A loop phenylalanine, just past the proline that ends a strand, was the landmark of this site on RimM, a bacterial ribosome maturation factor.

Target sequence: MTKYISVGKILNFHGIQGEARVGYSKNQQDFFLSLNKVFVKKDNEYLPLNIISVRPNKNVLIVRFEGINSINDIIPYKGSLLFVEETVVRESLDEDEFLIDELVGLNVYDNDNGDKLGFVIGVSNNGASDLISIKTNSKKVCLVPFVKAIVPVVDIKNKKIMINNLEGLLE

The starting binder was a 68-residue minibinder: MSEREELERQLDRLYEKVKRRYEEASPSDPPGPARLKEYLEAVESVREAFARGEDNPEGARRPRYRRR

Folding the sequences together gives this model.
Amino acid sequence: MTKYISVGKILNFHGIQGEARVGYSKNQQDFFLSLNKVFVKKDNEYLPLNIISVRPNKNVLIVRFEGINSINDIIPYKGSLLFVEETVVRESLDEDEFLIDELVGLNVYDNDNGDKLGFVIGVSNNGASDLISIKTNSKKVCLVPFVKAIVPVVDIKNKKIMINNLEGLLE
Amino acid sequence: MSEREELERQLDRLYEKVKRRYEEASPSDPPGPARLKEYLEAVESVREAFARGEDNPEGARRPRYRRR
């Protein structure tokens, strides 16, 4: 089954020639600029929209889609989420980038002594940096900045991360 | 208190813990001042990013998460 990942949202029309103002995550602009096709979800189906052009404009992207040539064509898409196939995202990841499904469920270990400290239950988004939510052995949920100084090892294959644990970090 | 306010409070507490450890650091005791400085700078960076807030569109899922 093909999995789809949301990468943006049509916020409004832009002009009268069928361009759309598209919102996206700021740290994903280069990824979105590289796309030549996205999907919208209609009636439980993912329908393709080919991208003719895309350019940044302030805090949004201005996107022109194949076959969408007037403001009347774009208005029905207002509020629609834009998706790509998961494989497109996965193929674009660098060594420090991860999918949510790769992170949730990872076991958490102390980088110095190897003790198990808990497991990852989620990732919180703050715009420019991510925080990992860890459920500790004491059943508490703690936030850890997703940075190399604190999380030096992410091993997806062995389903683990290593953290540089400081006293009180996971309390 | 909102979820955002609670996250900010947790980050502030983490910052103060690391700062105190850095100020008390001895070169002879692990983790040492150099490593604590890296940790402190990383936490400061996250706090600053958190203060800028999120500008993602409502309802969009994040396609990827970056370790900085």

All structures and changes in binding were computed, and none was measured. Each design was compared with the parent sequence, meaning the best one up to that point.

Incorporating E58Q and R66K was predicted to leave affinity about the same. Both mutations lay in binder loops, and neither this design nor the starting one could be placed reliably on the target, so there were no contacts to compare. The pair was dropped.

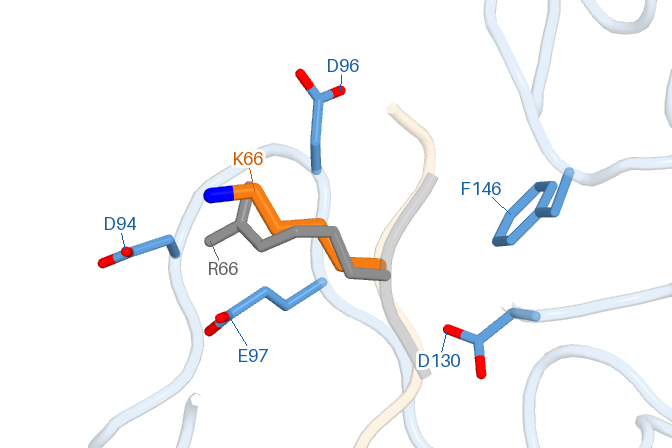
R66K near target D94, D96 and E97, with the old side chain gray, the new one orange and target residues blue. Each close-up shows one of several predicted models, with close polar atoms joined by dashes; the text follows the consensus of the predictions, so the two can differ.

Against the parent sequence, L7E with P63D was computed to favor binding. A defined pose emerged, in which E7, in the binder's first helix, hydrogen-bonded to target S124 and N126 and rested against L131 and L143. Binder loop residue D63 met target I5. Glutamate plausibly suited this mixed patch by offering a carboxylate on a short nonpolar stem, but neither mutation was tested alone. Both were carried forward.

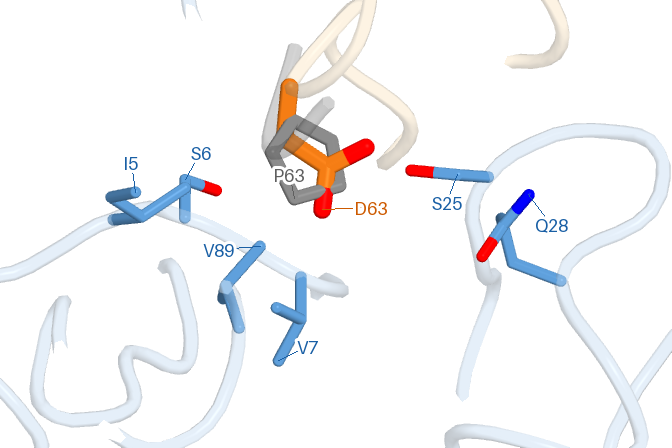
P63D with target I5, S6 and V7.

The Y65F mutant was classed as neutral for predicted affinity and was not kept. In the binder's C-terminal tail, Y65 had paired its backbone with target F98 and contacted I100, V123 and D130. Phenylalanine preserved the pairing and exchanged I100 for L103, L131, I132 and F146, suggesting that the hydroxyl was dispensable.

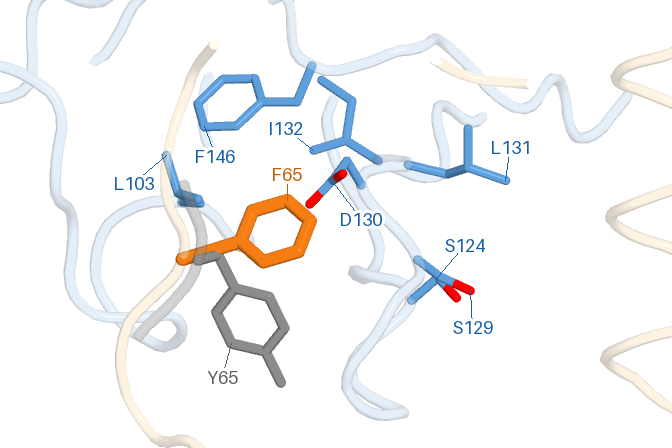
Y65F among target L103, D130, L131, I132 and F146.

Introducing Y39L and G59L lowered predicted affinity, and the pair was rejected. Y39, in the binder's second helix, had lain against target I150, N164, L166 and L169 and hydrogen-bonded to the N164 backbone, whereas loop residue G59 had only grazed target G23 and Y24. The mutant had no reliable pose. Losing the tyrosine's ring and hydroxyl seemed the likelier cause.

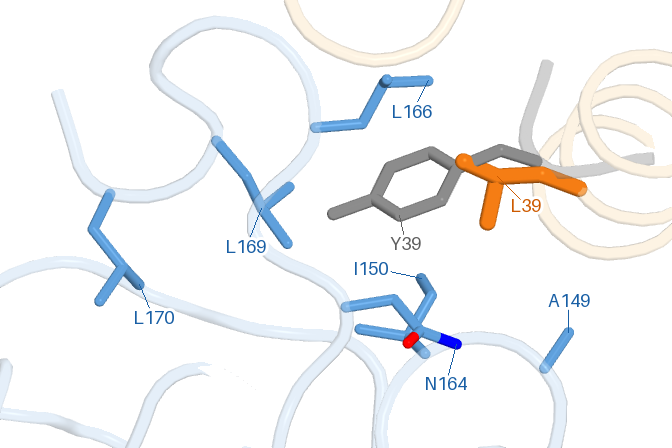
Y39L beside target I150, N164, L166 and L169.

The computed outcome for K17I with P31L was flat, leaving the parent sequence in place. In the first helix, K17 had hydrogen-bonded to the backbone of target L169 and E171; isoleucine, unable to do so, contacted G168. Binder loop residue L31 reached target N164 and L166, perhaps offsetting the contacts that binder L14 and V18 lost with target L170 and L169.

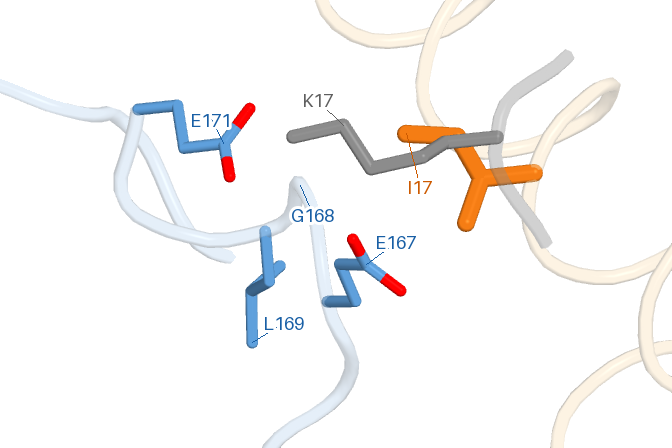
K17I near target G168, L169 and E171.

The double mutant Y65W and R67L was rated affinity-neutral in the prediction and set aside. W65 still paired with the backbone of target F98, and L67 with that of D96. Leucine gave up arginine's salt bridge to target D96 and hydrogen bonds to V151 and P152, but stayed against F146, V147, K148 and V151. Backbone pairing and packing may have mattered more here than charge.

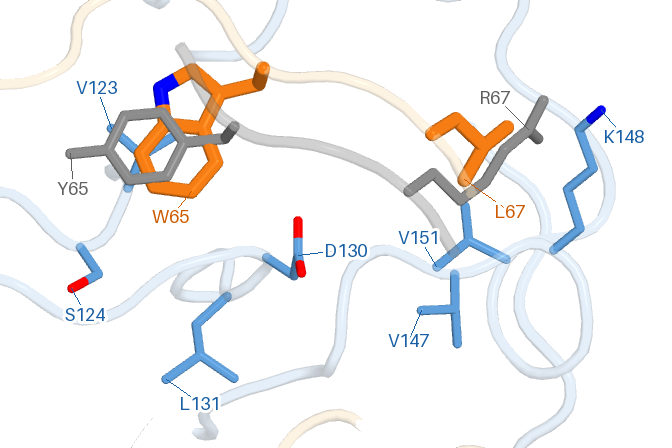
Y65W and R67L with target V123, D130, V147, K148 and V151.

Adding K17N and R35L was expected to reduce affinity, so neither was retained. In the second helix, R35 had formed a salt bridge with target D112 and a hydrogen bond with N164, both impossible for a leucine side chain. The shorter N17 lost lysine's bonds to the target's C-terminal backbone. Either loss could have accounted for the result.

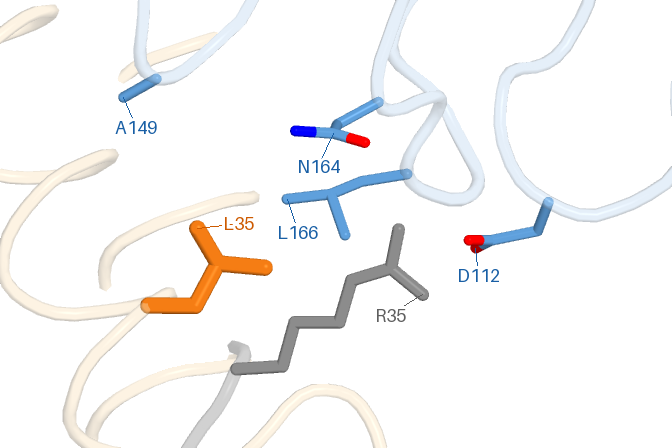
R35L beside target D112, N164 and L166.

Compared with the parent sequence, G59L alone made little difference to computed binding and was not adopted. Leucine settled against target Y24, while binder E54 lost its salt bridge to target K26. This tolerance pointed to Y39L as the damaging half of the earlier pair.

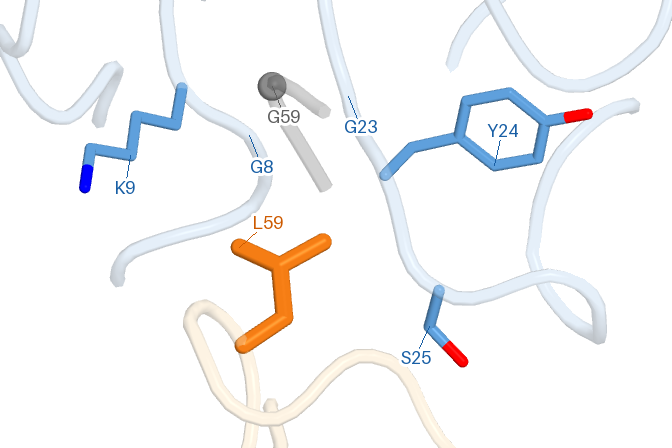
G59L near target G23, Y24 and S25, with the old binder superimposed on the new pose.

The design carrying Q10S and R62L fell in the neutral class for predicted affinity and went no further. In the first helix, serine still touched target L143 but lost glutamine's hydrogen bond to its backbone. In the tail, position 62 left target N125 and a salt bridge with D130 for V7, S25 and Q28. A new backbone bond between binder D63 and target I100 may have compensated.

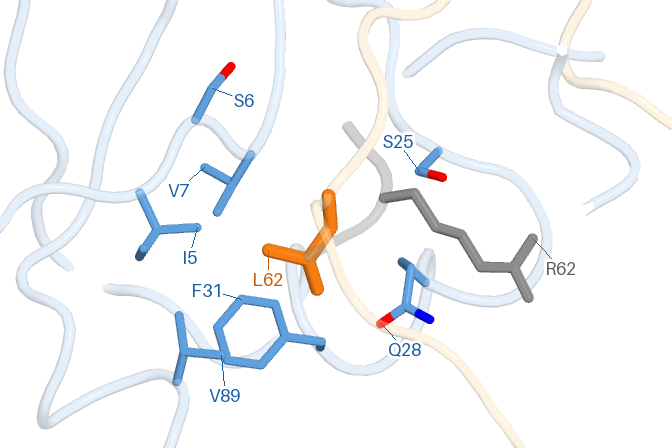
R62L near target V7, S25 and Q28, with the old binder superimposed on the new pose.

Incorporating R21W and Y65S was predicted to reduce affinity sharply. No dependable pose remained, and the pair was discarded. R21, in the first helix, had hydrogen-bonded to the backbone of target L166 and leaned on L169, where tryptophan may have fitted poorly. Serine removed the ring that every tolerated residue at binder position 65 had shared, though the two effects could not be separated.

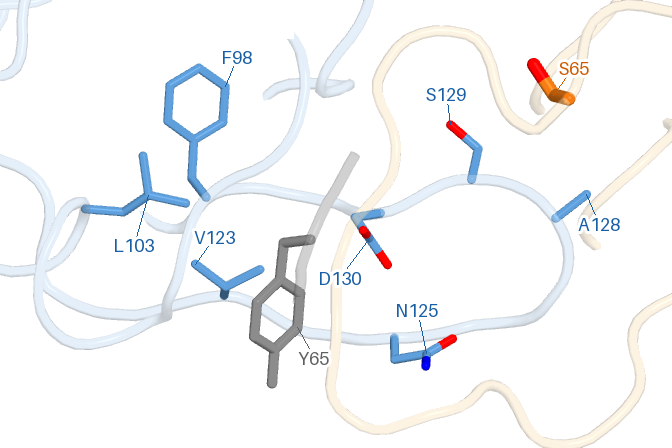
Y65S near target F98, V123 and D130, with the variant superimposed on the earlier design's pose.

Computed binding for R62V was level with the parent sequence, which stayed. Valine contacted target S25 in place of N125 and D130, and binder D63 again paired with the backbone of target I100. The tail seemed able to trade one set of contacts for another.

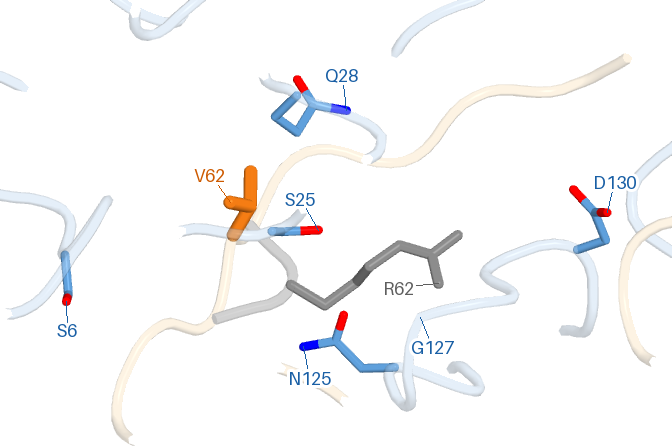
R62V with target S25, N125 and D130.

The K17E and F50A mutant was classed as neutral for modelled affinity and was not pursued. E17 lost lysine's bonds to target L169 and E171, and A50, in the second helix, lost phenylalanine's contacts with target N126 and L131. Neither new residue engaged the target consistently, so neither original looked essential. That cast suspicion on R35L in its earlier pairing with K17N.

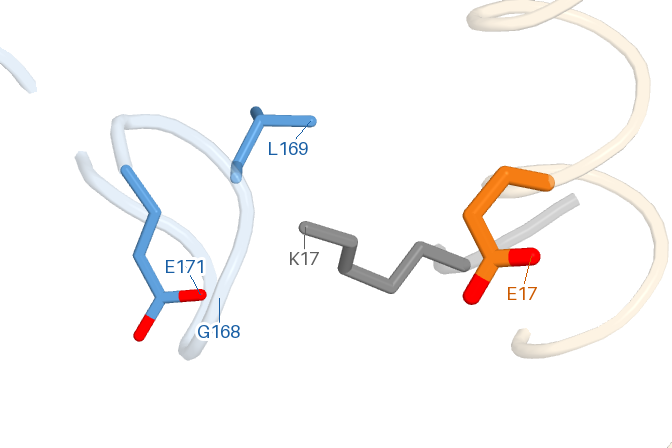
K17E near target G168, L169 and E171.

Introducing R68Q raised predicted affinity, and the mutation entered the parent sequence. The binder's terminal residue kept its backbone pairing with target F146, gave up a hydrogen bond to the A128 backbone and gained contact with V147. A shorter, uncharged side chain may have sat more easily beside that nonpolar stretch.

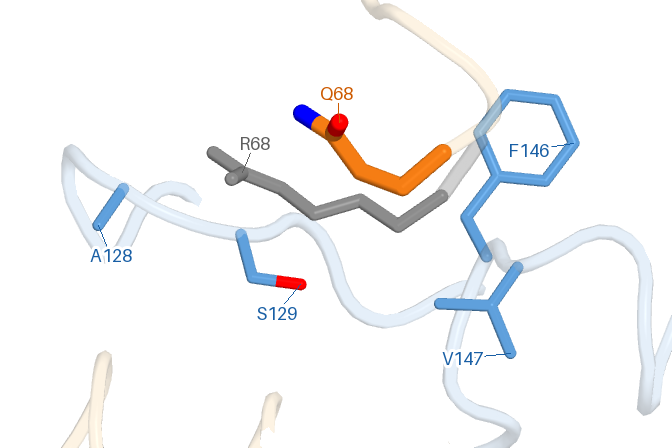
R68Q with target A128, F146 and V147.

Set against the new parent sequence, G53N was positive for computed binding and was kept. Neither glycine nor asparagine at this binder loop position made a persistent target contact in this comparison, so the contacts did not explain the gain.

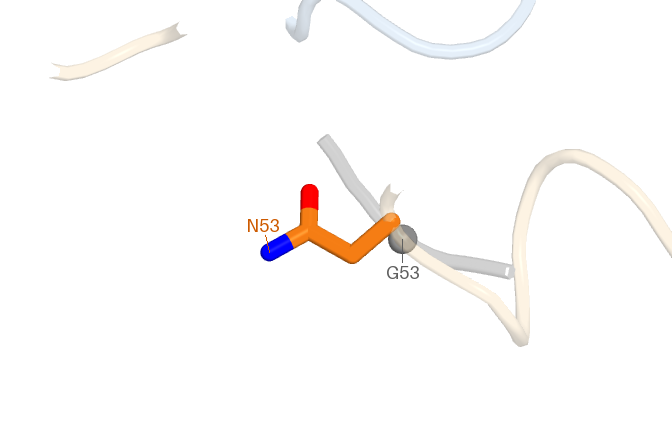
G53N, with no target residue near enough to be drawn.

The R62I mutant was classed as affinity-reducing in the prediction and rejected. Arginine had rested on target N125, whereas isoleucine lay against V7 and S25, and binder R64 exchanged packing against target E97 for F31. Leucine and valine had shifted similarly without penalty in an earlier parent sequence, so loss of charge alone was a poor explanation.

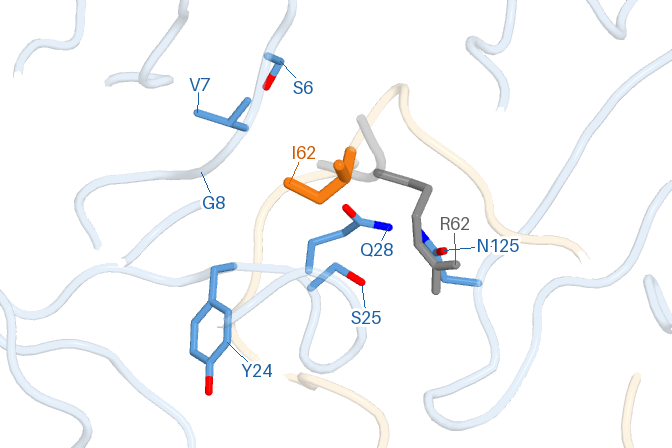
R62I with target V7, S25 and N125.

Adding P30R was expected to weaken binding greatly, and proline was retained. Neither residue held a contact with the target from this binder loop. Elsewhere, binder P31 and L36 gained contact with target L166, while L14, V18 and R21 lost interactions with target L170, L169 and L166. Proline's rigidity may have helped position the helices.

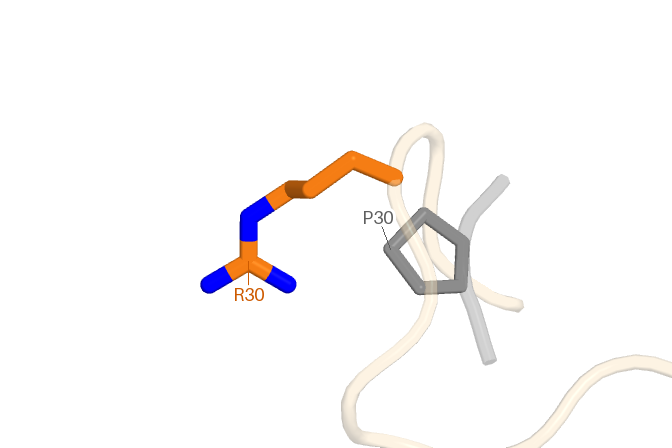
P30R, with no target residue within drawing range.

Relative to the parent sequence, L36I with F50W was strongly negative for computed binding and was dropped. In the second helix, position 36 only brushed target L166 before and after. W50 spread beyond target N126 to S124, N125, S129 and L131, but binder E7, Q10 and L14 lost interactions with target L131, L143 and L170. The larger ring may have displaced the first helix, or the beta-branched isoleucine may have disturbed the second.

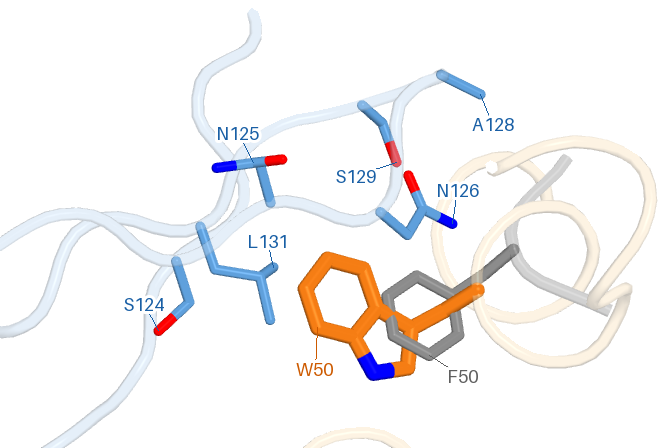
F50W among target S124, N125, N126, S129 and L131.

The E3R and F50H mutant was rated affinity-enhancing in the prediction and became the parent sequence. In the first helix, R3 lightly touched target N125, where glutamate had made no lasting contact. H50 only skimmed target N126, on which phenylalanine had rested. Such faint contacts did not explain the gain or show which mutation supplied it.

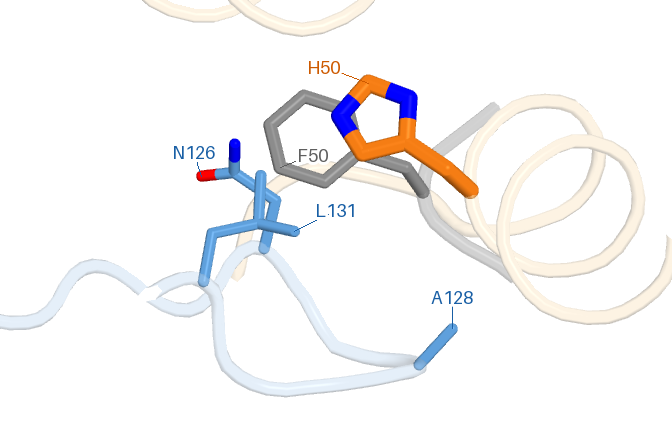
F50H near target N126, A128 and L131.

Incorporating E41D and Y65W was predicted to reduce affinity, and neither was kept. Position 41, in the second helix, had no stable target contact either way. W65 preserved tyrosine's contacts and added target L103 and N125, while binder Q10 lost a hydrogen bond to the backbone of target V141. Since tryptophan had been tolerated alongside R67L, aspartate's low helix propensity was a plausible but unproven cause.

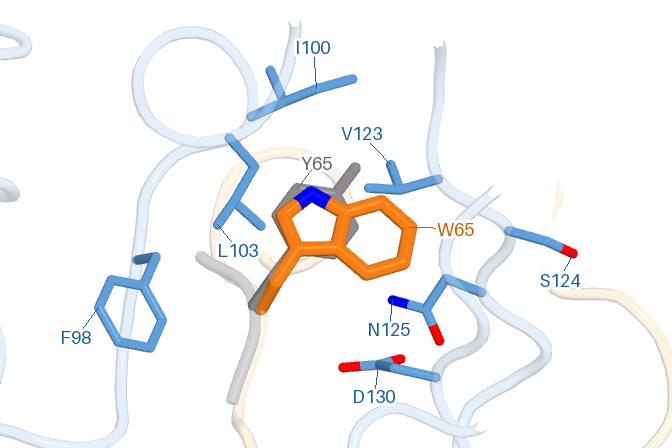
Y65W among target F98, I100, L103, V123 and D130.

The best design combined E3R, L7E, F50H, G53N, P63D and R68Q. It had a confidently modelled interface and was predicted to bind far better than the starting binder.

Final sequence: MSRREEEERQLDRLYEKVKRRYEEASPSDPPGPARLKEYLEAVESVREAHARNEDNPEGARRDRYRRQ

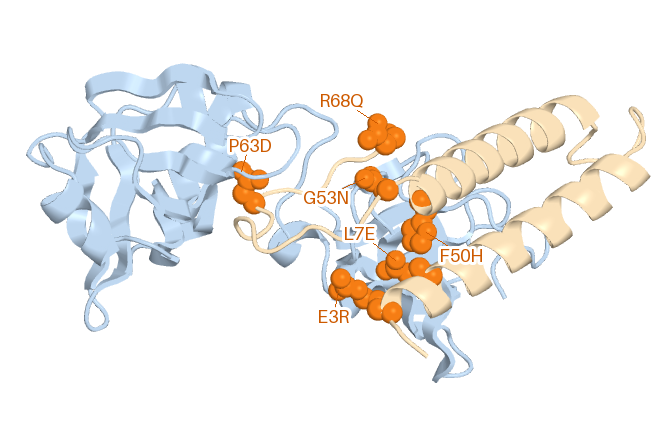
The final complex, with the target pale blue, the binder pale orange and side chains that differ from the start as orange spheres.

The predictions favored two helices and an extended tail. On the first helix, the preferred design offered glutamate at position 7 to target S124 and N126, and nonpolar L11, L14 and V18 to target L131, P145, L169 and L170, with R21 bonding to the target backbone at L166. On the second, the evidence supported tyrosine at 39 against target I150, L166 and L169 and, less directly, arginine at 35 opposite target D112.

In the tail, the favored arrangement paired the backbone of binder positions 65, 67 and 68 with target F98, D96 and F146, with an aromatic ring at 65 and glutamine at 68. Binder R64 and R66 met the target's acidic loop around E97. Asparagine at 53 and the combination of R3 and H50 were also preferred, for unclear reasons.

The predictions argued against leucine at binder position 39, isoleucine at 62 and especially arginine in place of P30. They also disfavored K17N with R35L and E41D with Y65W, and more strongly R21W with Y65S and L36I with F50W. Extra contact from a bigger side chain was no assurance of better predicted binding, and residues that made no direct contact could still matter greatly.